Side-chain recognition between an antibody Fv and a dipteran thioredoxin

The target is thioredoxin from Diptera: MVYQVKDKADLDGQLTKAAGKLVVLDFFATWCGPCKMISPKLVELSAQYPDSVVILKIDVDDCEDIAMEYNISSMPTFVFLKNGDKIQEFAGANATRLEDVIKANI

The starting binder is an antibody Fv: VH: QVQLVQSGSELKKPGASVKVSCKASGYTFTYFPIHWVRQAPGQGLEWMGWIDTKTGKPTYADDFKGRFVFSLDTSVSTAYLQISSLKAEDTAVYYCARSKVLRKIFAYWGQGTLVTVSS VL: DIVMTQSPLSLPVTPGEPASISCKSSQSLFDSGSGFNELAWYLQKPGQSPQLLIYWASNRASGVPDRFSGSGSGTDFTLKISRVEAEDVGVYYCKQEYSGYAFGQGTKLEIK

Predicted complex (target, then binder):
């Protein structure tokens, strides 16, 4: 399931709840065409790996401090975390790369 | 909830100085510059410039180089506009404003501070 | 410096009727890097701070009614209100964001 983060405290709670799983942060904006185009793939991947992967969407307009904390400069940006540690990130709506990184880290 | 709260109105005589404050809350102050905008009575909006809240470096629009000084106190998340050698033509409402992430738009505005300069 | 010119400066409108405001820039506002026209529209209602309506020429800000629309590119931009309501009274400003910032002179929308 893909969950949209409300604020920094909500993100922190979701990260704690997701301990032991691969967390994918999807930084997006409603004005971002590529973000809209890759969104169905995120839903698909979340459903394929429900016990291994948590996908958290972060709207950069609603969660500006989170976006600045992660130094987001383009959208979409995907940040991969395990137990709070960043293991990888990349920008761009590359569905193949998104899937490959998920598979490699579960 | 991003908020910009400005200091109250000021009544000054020509030649005096004034310092308007803009206190930010609801976000990390050093992540976003603060812009200043002037509106003389019955007139339109004029962009005065901005201050980089991380470095403290101001940038002034050409018409505001001189008597207008932007400054900060990051310990209280506050930006300041100081106007020296006040003239009657400095009578205006002064706004602070902040942009959004990745966009230059002014999404958040202070309530404005009226500075009146009269003899 | 980029000069922004609005017309009309005063716009009396009957409620329920459409309104249209023109904004012209002295230079193109199209940024080939971003792919957007760096033009925003703001409304200042009586006694209030300005509020954002439109960014990148045609994108409505969150919470802005769909009766507001922006269009145009390059140097010529238009804000339209399909059906003016009493709450739409105020002064409308375009603002260029391409090179520094500059506002248009404002268009005062009034109910007649």
């Amino acid at each position: 399931m893909v969950y949209q983060v409300k604020d920094k405290a909500d993100l922190d709670g979701q990260l704690t709840k997701a301990a032991g799983k691969l967390v994918v942060l999807d930084f997006f904006a409603t004005w971002c065409g590529p973000c809209k185009m890759i969104s169905p793939k995120l839903v698909e991947l979340s459903a394929q790996y429900p016990d291994s992967v948590v996908i958290l969407k972060i709207d950069v307009d609603d969660c500006e401090d989170i976006a600045m904390e992660y130094n987001i400069s383009s959208m979409p940006t995907f940040v991969f975390l395990k137990n709070g540690d960043k293991i990888q990130e990349f920008a761009g709506a590359n569905a193949t790369r998104l899937e490959d990184v998920i598979k490699a880290n579960i | 909830q991003v908020q910009l709260v400005q200091s109250g109105s000021e009544l000054k005589k020509p030649g005096a100085s004034v310092k308007v404050s803009c206190k930010a809350s609801g976000y990390t102050f050093t992540y976003f510059p603060i812009h200043w905008v002037r509106q003389a009575p019955g007139q339109g909006l004029e962009w005065m410039g901005w201050i980089d809240t991380k470095t403290g470096k101001p940038t002034y629009a050409d018409d505001f180089k001189g008597r207008f000084v932007f400054s900060l106190d990051t310990s209280v998340s506050t930006a300041y506009l100081q106007i020296s050698s006040l003239k009657a033509e400095d009578t205006a409402v002064y706004y602070c404003a902040r942009s959004k992430v990745l966009r230059k738009i002014f999404a958040y505005w202070g309530q404005g501070t009226l500075v009146t300069v009269s003899s | 410096d980029i000069v922004m010119t609005q017309s009309p400066l005063s716009l009396p409108v009957t409620p329920g009727e459409p309104a249209s405001i023109s904004c012209k820039s002295s230079q193109s506002l199209f940024d080939s890097g971003s792919g957007f026209n760096e033009l925003a529209w703001y409304l200042q209602k009586p006694g209030q701070s300005p509020q954002l309506l439109i960014y990148w020429a045609s994108n409505r800000a969150s919470g802005v009614p769909d009766r507001f629309s922006g269009s145009g590119s390059g140097t010529d931009f238009t804000l339209k209100i399909s059906r003016v309501e009493a709450e739409d009274v105020g002064v409308y400003y375009c603002k260029q964001e391409y090179s520094g910032y500059a506002f248009g002179q404002g268009t005062k929308l009034e109910i007649k």

Residues are numbered sequentially along each chain, without an antibody numbering scheme. The site comprises target loop residues T30, W31, C32, V60, D61, I72, S73 and M75, and helical residues G33, E64, D65 and M68. At the outset, heavy-chain CDR-H3 reaches across this acidic and hydrophobic surface, CDR-H1 lies against target M68 and its neighbours, and the light chain meets target W31.

All structures and outcomes here are computed predictions, and none is a laboratory measurement. Each mutant is made from, and compared with, the best design so far, called the parent.

Heavy-chain R98M and S99T are evaluated together, and the mutant is predicted to bind far more loosely than the parent, the starting Fv. R98, in CDR-H3, forms a salt bridge with target E64, which S99 only grazes. Methionine cannot supply that charge, and no reliable pose emerges, although this pair alone cannot show which mutation is responsible.

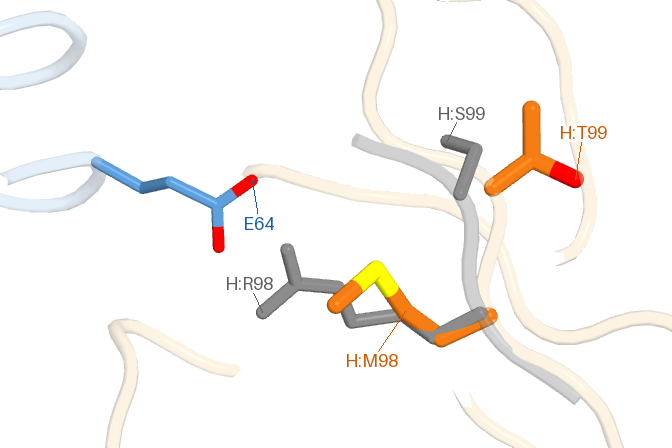
Heavy-chain R98M and S99T are laid onto the parent's pose near target E64, with old side chains gray, new ones orange and target residues blue. Dashes in these pictures mark polar contacts in a single prediction; only those that persist from model to model count as bonds in the text.

Compared with the parent, the binder carrying heavy-chain R98T alone shows a large predicted loss of affinity. Again the complex cannot be modelled with confidence. Threonine is short and methionine long, but both are neutral, which suggests that position 98 needs a positive charge within reach of target E64.

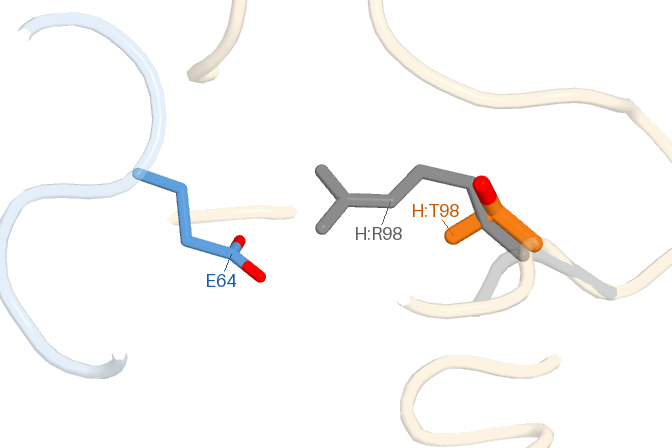
Heavy-chain R98T is laid onto the parent's pose near target E64.

With heavy-chain I105D and light-chain F36Y, the modelled complex strengthens. Neither residue at CDR-H3 position 105 keeps a steady contact with the target. In CDR-L1, F36 also lacks one, whereas Y36 rests against target W31 and hydrogen-bonds to its backbone. The added hydroxyl is a plausible source of the gain, but the two mutations are not separated. Both pass into the new parent.

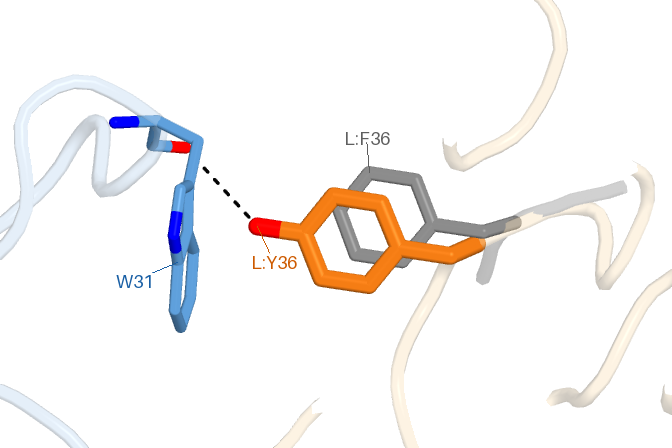
Light-chain F36Y is shown with target W31.

For light-chain W56M, the predicted outcome is a large gain of affinity. This CDR-L2 residue lies against target W31 both before and after, while heavy-chain V101 and L102 lose contact with target V60 and I72, respectively. The contacts do not explain the gain, though a flexible methionine may fit the target's indole ring more easily than a bulky tryptophan does. M56 is carried forward.

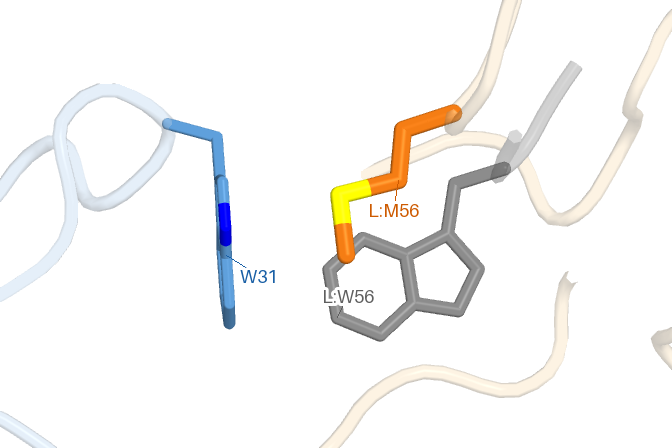
Light-chain W56M is shown with target W31.

The heavy-chain R103N mutation is predicted to lower affinity sharply. In the parent, this CDR-H3 arginine lies along target W31 and forms a salt bridge with target D61, its length and charge suiting a ring beside a carboxylate. Asparagine is polar but short and neutral, and the mutant has no dependable pose.

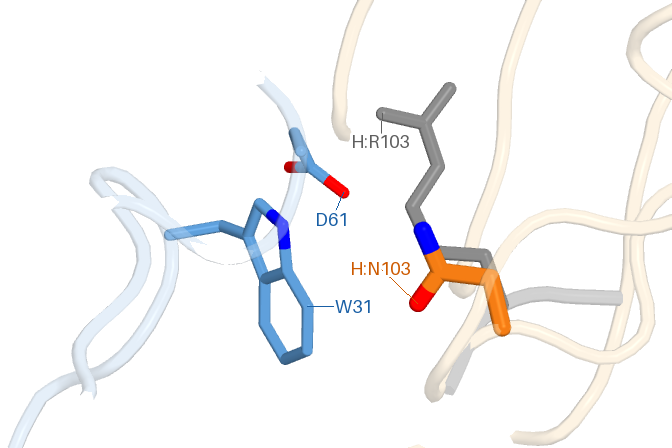
Heavy-chain R103N is shown with target W31 and D61.

Heavy-chain R103V gives a binder expected to hold the target far more loosely than the parent. Its placement is uncertain too. Valine offers a little hydrophobic surface for target W31 but nothing for target D61, and presumably cannot replace an arginine that serves both.

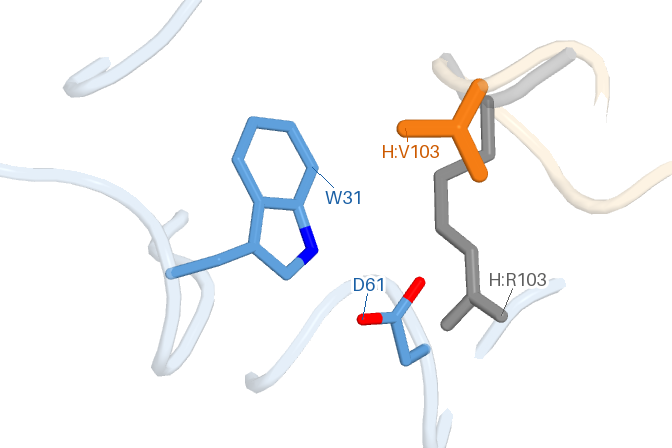
Heavy-chain R103V is shown with target W31 and D61.

Relative to the parent, the binder carrying heavy-chain S99T shows a gain in predicted affinity. Threonine, like serine, only brushes target E64, but nearby heavy-chain V101 gains contacts with target V60 and A67. The branched side chain may act indirectly, by adjusting CDR-H3. Its benefit here also points to R98M as the likely liability in the earlier pair. T99 joins the parent.

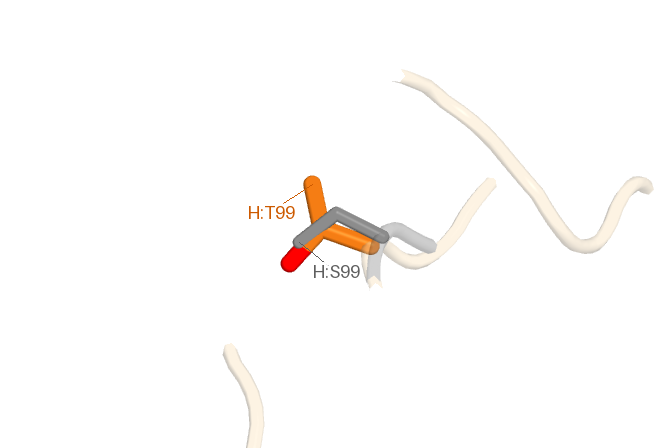
Heavy-chain S99T is shown, with no target residue close enough to be drawn.

Owing to heavy-chain Y31K, the complex is predicted to weaken. The CDR-H1 tyrosine lies against target D65 and M68. Lysine keeps M68 and hydrogen-bonds to target N71, but forms no salt bridge with D65. Elsewhere, heavy-chain Y108 gains a hydrogen bond to target E64, while heavy-chain F32 loses contact with E64, K100 its salt bridge to it, and V101 its contact with target V60. The broad ring seems to seat this region better, so Y31 stays.

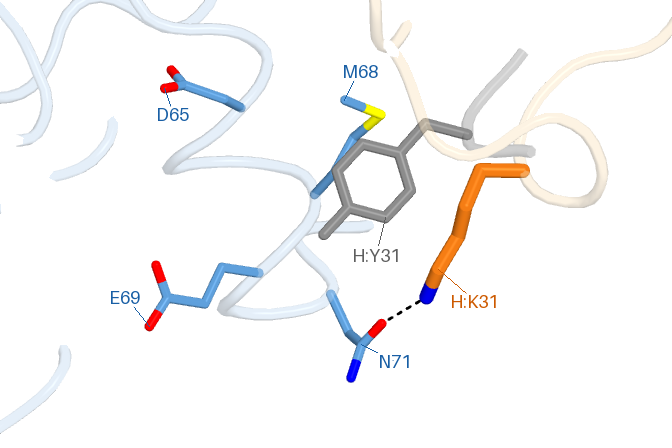
Heavy-chain Y31K is shown with target D65, M68, E69 and N71.

For heavy-chain L102I with light-chain Y55K, the prediction is a large loss of affinity. In CDR-H3, isoleucine keeps leucine's contacts with target S73, S74 and M75 and adds I72. In the light-chain framework, Y55 rests against target W31, which lysine scarcely reaches. Heavy-chain K100 also loses its backbone hydrogen bond to target D61 and its packing against target D61 and E64. Removing the aromatic ring is a plausible cause, but neither mutation is isolated.

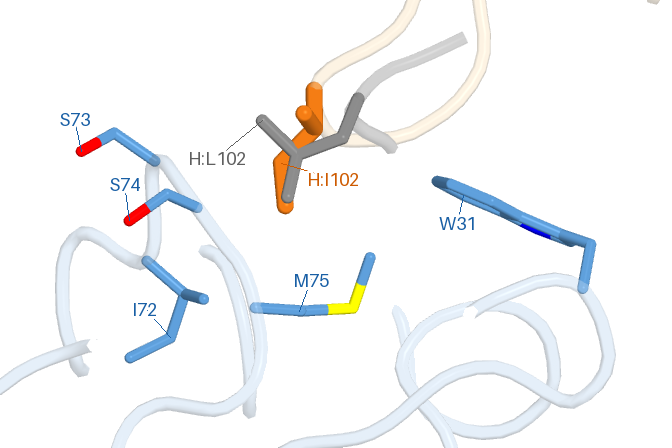
Heavy-chain L102I is shown with target W31, I72, S73, S74 and M75.

The heavy-chain pair L102E and R103T is classed by the prediction as strongly affinity-lowering. No trustworthy pose remains. The pair puts a carboxylate where leucine meets target S73, S74 and M75, and removes the arginine serving target W31 and D61. Losing that arginine could suffice, so little is learned about glutamate at 102.

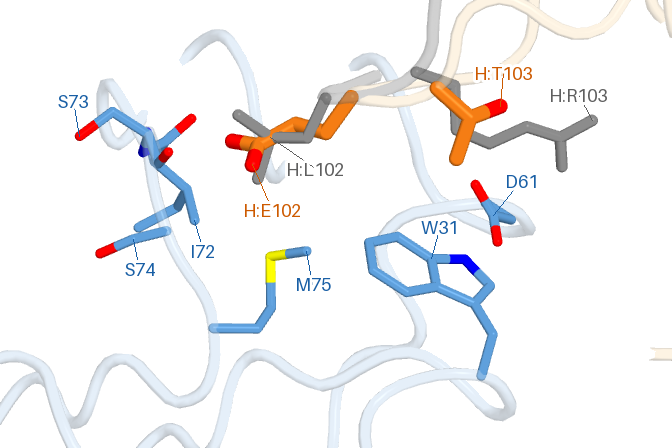
Heavy-chain L102E and R103T are shown with target W31, D61, I72, S73, S74 and M75.

Heavy-chain Y108F yields a binder predicted to be about as tight as the parent. The tyrosine, at the end of CDR-H3, makes only glancing contact with target E64, and phenylalanine has no lasting contact. The hydroxyl appears to contribute little, and the parent is kept.

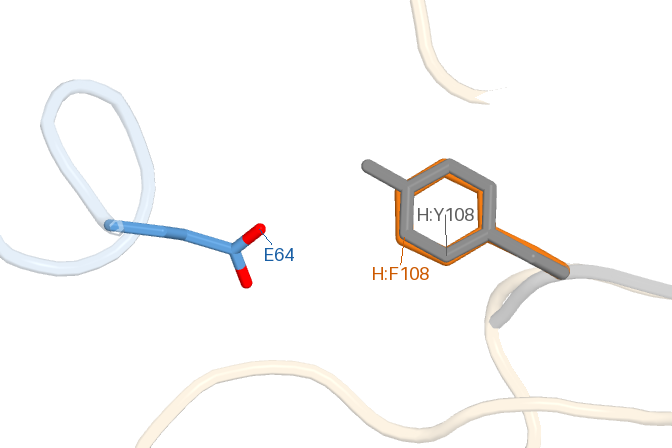
Heavy-chain Y108F is shown with target E64.

Against the parent, the binder carrying heavy-chain R103Y shows a steep fall in computed affinity. Tyrosine could in principle stack on target W31 and donate a hydrogen bond to target D61, yet no convincing pose is found. A neutral donor apparently cannot stand in for the salt bridge.

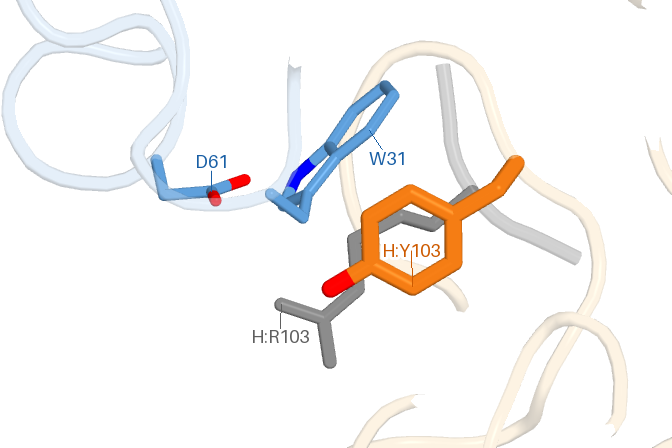
Heavy-chain R103Y is shown with target W31 and D61.

With heavy-chain R103F, the modelled complex weakens greatly. Phenylalanine has no polar group for target D61, and the binding geometry is again unresolved. An aromatic partner for target W31 seems insufficient at this position.

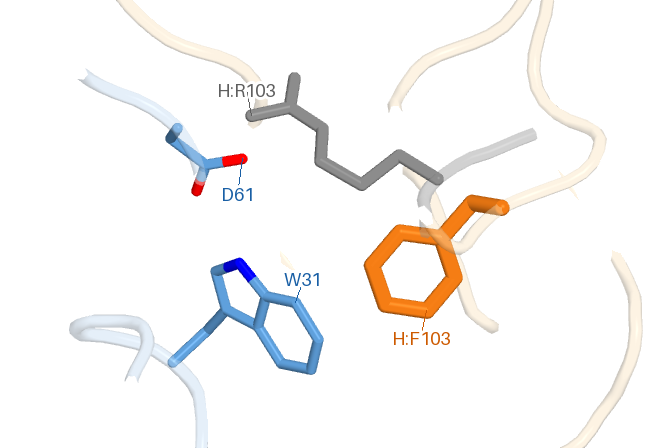
Heavy-chain R103F is shown with target W31 and D61.

For heavy-chain R103E, the expected outcome is a large loss of affinity. The mutant has no reliable pose. Glutamate could be repelled by target D61, but neutral replacements also fare very poorly, so the absence of arginine is the simpler explanation.

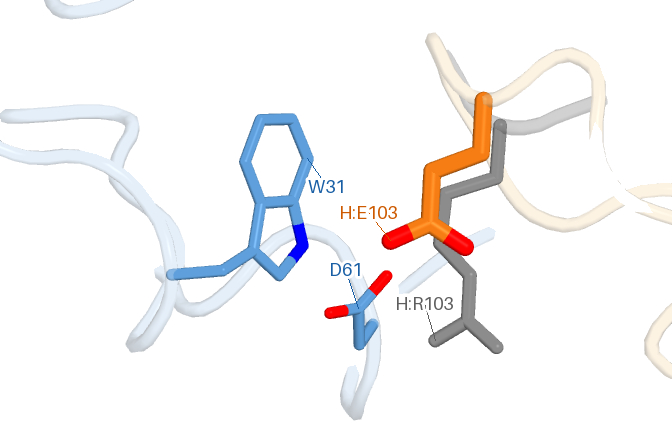
Heavy-chain R103E is shown with target W31 and D61.

Heavy-chain F32V and Y108I together are predicted to enhance affinity. F32, in CDR-H1, lies against target E64 and M68, and Y108 grazes E64, but neither replacement touches the target steadily. Heavy-chain L102 gains target V60 and loses S74, while heavy-chain V101 loses target V60 and A67. These contacts give no clear reason for the improvement. Smaller side chains may let CDR-H3 settle differently, though neither can be credited alone. Both enter the parent.

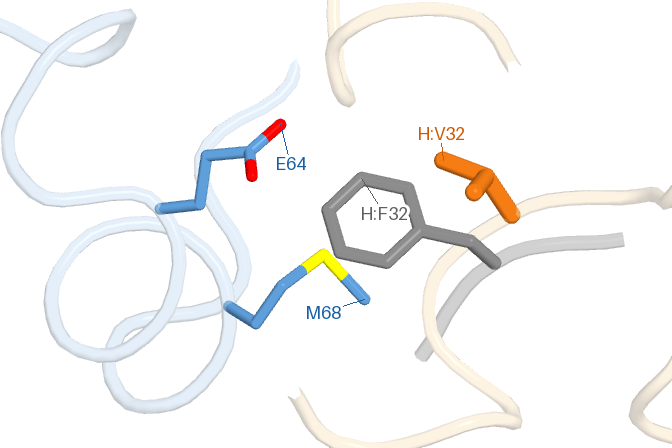
Heavy-chain F32V is shown with target E64 and M68.

Heavy-chain L102W produces a binder expected to be about as tight as the parent. Leucine touches target V60, I72, S73 and M75. Tryptophan gives up S73, adds target W31, A67 and M68, and hydrogen-bonds to the backbone of I72, while heavy-chain K100 loses its packing against target E64. The patch accommodates a larger ring, but the gains may be offset by the losses. L102 is retained.

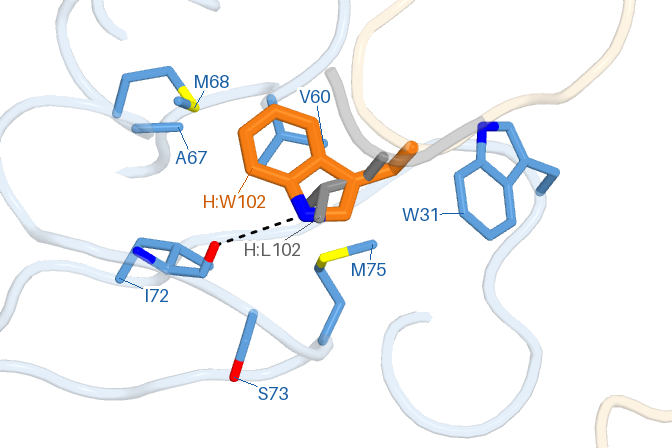
Heavy-chain L102W is shown with target W31, V60, A67, M68, I72, S73 and M75.

Compared with the parent, the binder carrying heavy-chain K54R and R103P shows a large predicted loss of affinity. Its pose cannot be assigned with confidence. K54, in CDR-H2, only skims target M68, whereas proline removes the arginine that meets target W31 and D61 and may also distort CDR-H3. R103P is the likelier cause, leaving the effect of K54R unknown.

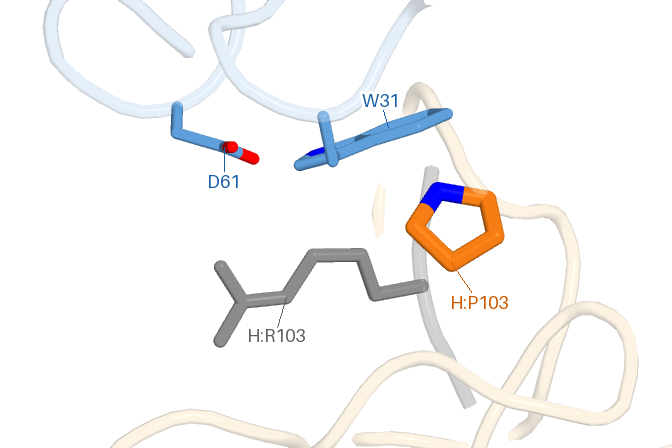
Heavy-chain R103P is shown with target W31 and D61.

The best design overall carries heavy-chain F32V, S99T, I105D and Y108I with light-chain F36Y and W56M. It has a confidently modelled interface and is predicted to bind far better than the starting Fv.

Its sequence is: VH: QVQLVQSGSELKKPGASVKVSCKASGYTFTYVPIHWVRQAPGQGLEWMGWIDTKTGKPTYADDFKGRFVFSLDTSVSTAYLQISSLKAEDTAVYYCARTKVLRKDFAIWGQGTLVTVSS VL: DIVMTQSPLSLPVTPGEPASISCKSSQSLFDSGSGYNELAWYLQKPGQSPQLLIYMASNRASGVPDRFSGSGSGTDFTLKISRVEAEDVGVYYCKQEYSGYAFGQGTKLEIK

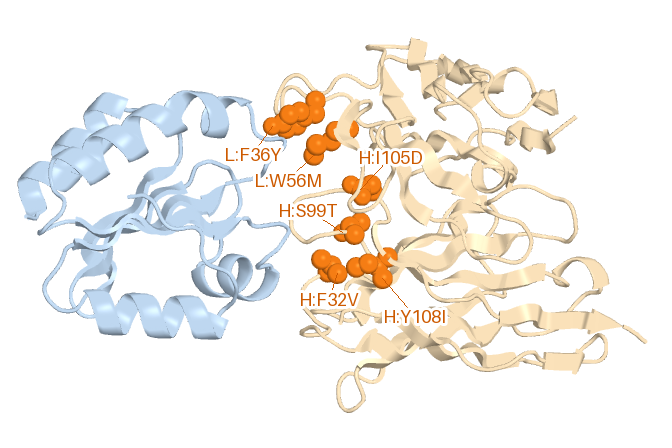
The whole final complex shows the target in pale blue, the binder in pale orange and side chains that differ from the start as orange spheres.

The predictions favor a binder that meets the target's acidic pair with long, positive side chains: heavy-chain R98 for E64, R103 for D61, and K100, never itself mutated, touching both. Every mutant lacking either arginine loses a reliable pose. Between the charges, hydrophobic heavy-chain V101 meets target M68, and L102 covers target V60, I72 and M75, where tryptophan does about as well. Heavy-chain position 31 prefers tyrosine to lysine against target D65 and M68.

Around target W31, the favored light-chain arrangement is Y55, a methionine at 56, and Y36 with its hydrogen bond to the target backbone. Heavy-chain threonine at 99, and the smaller residues at 32 and 108 taken together, appear to help indirectly. The changes to avoid are neutral residues at heavy-chain 98, neutral or acidic ones at 103, lysine at 31, and heavy-chain L102I combined with light-chain Y55K.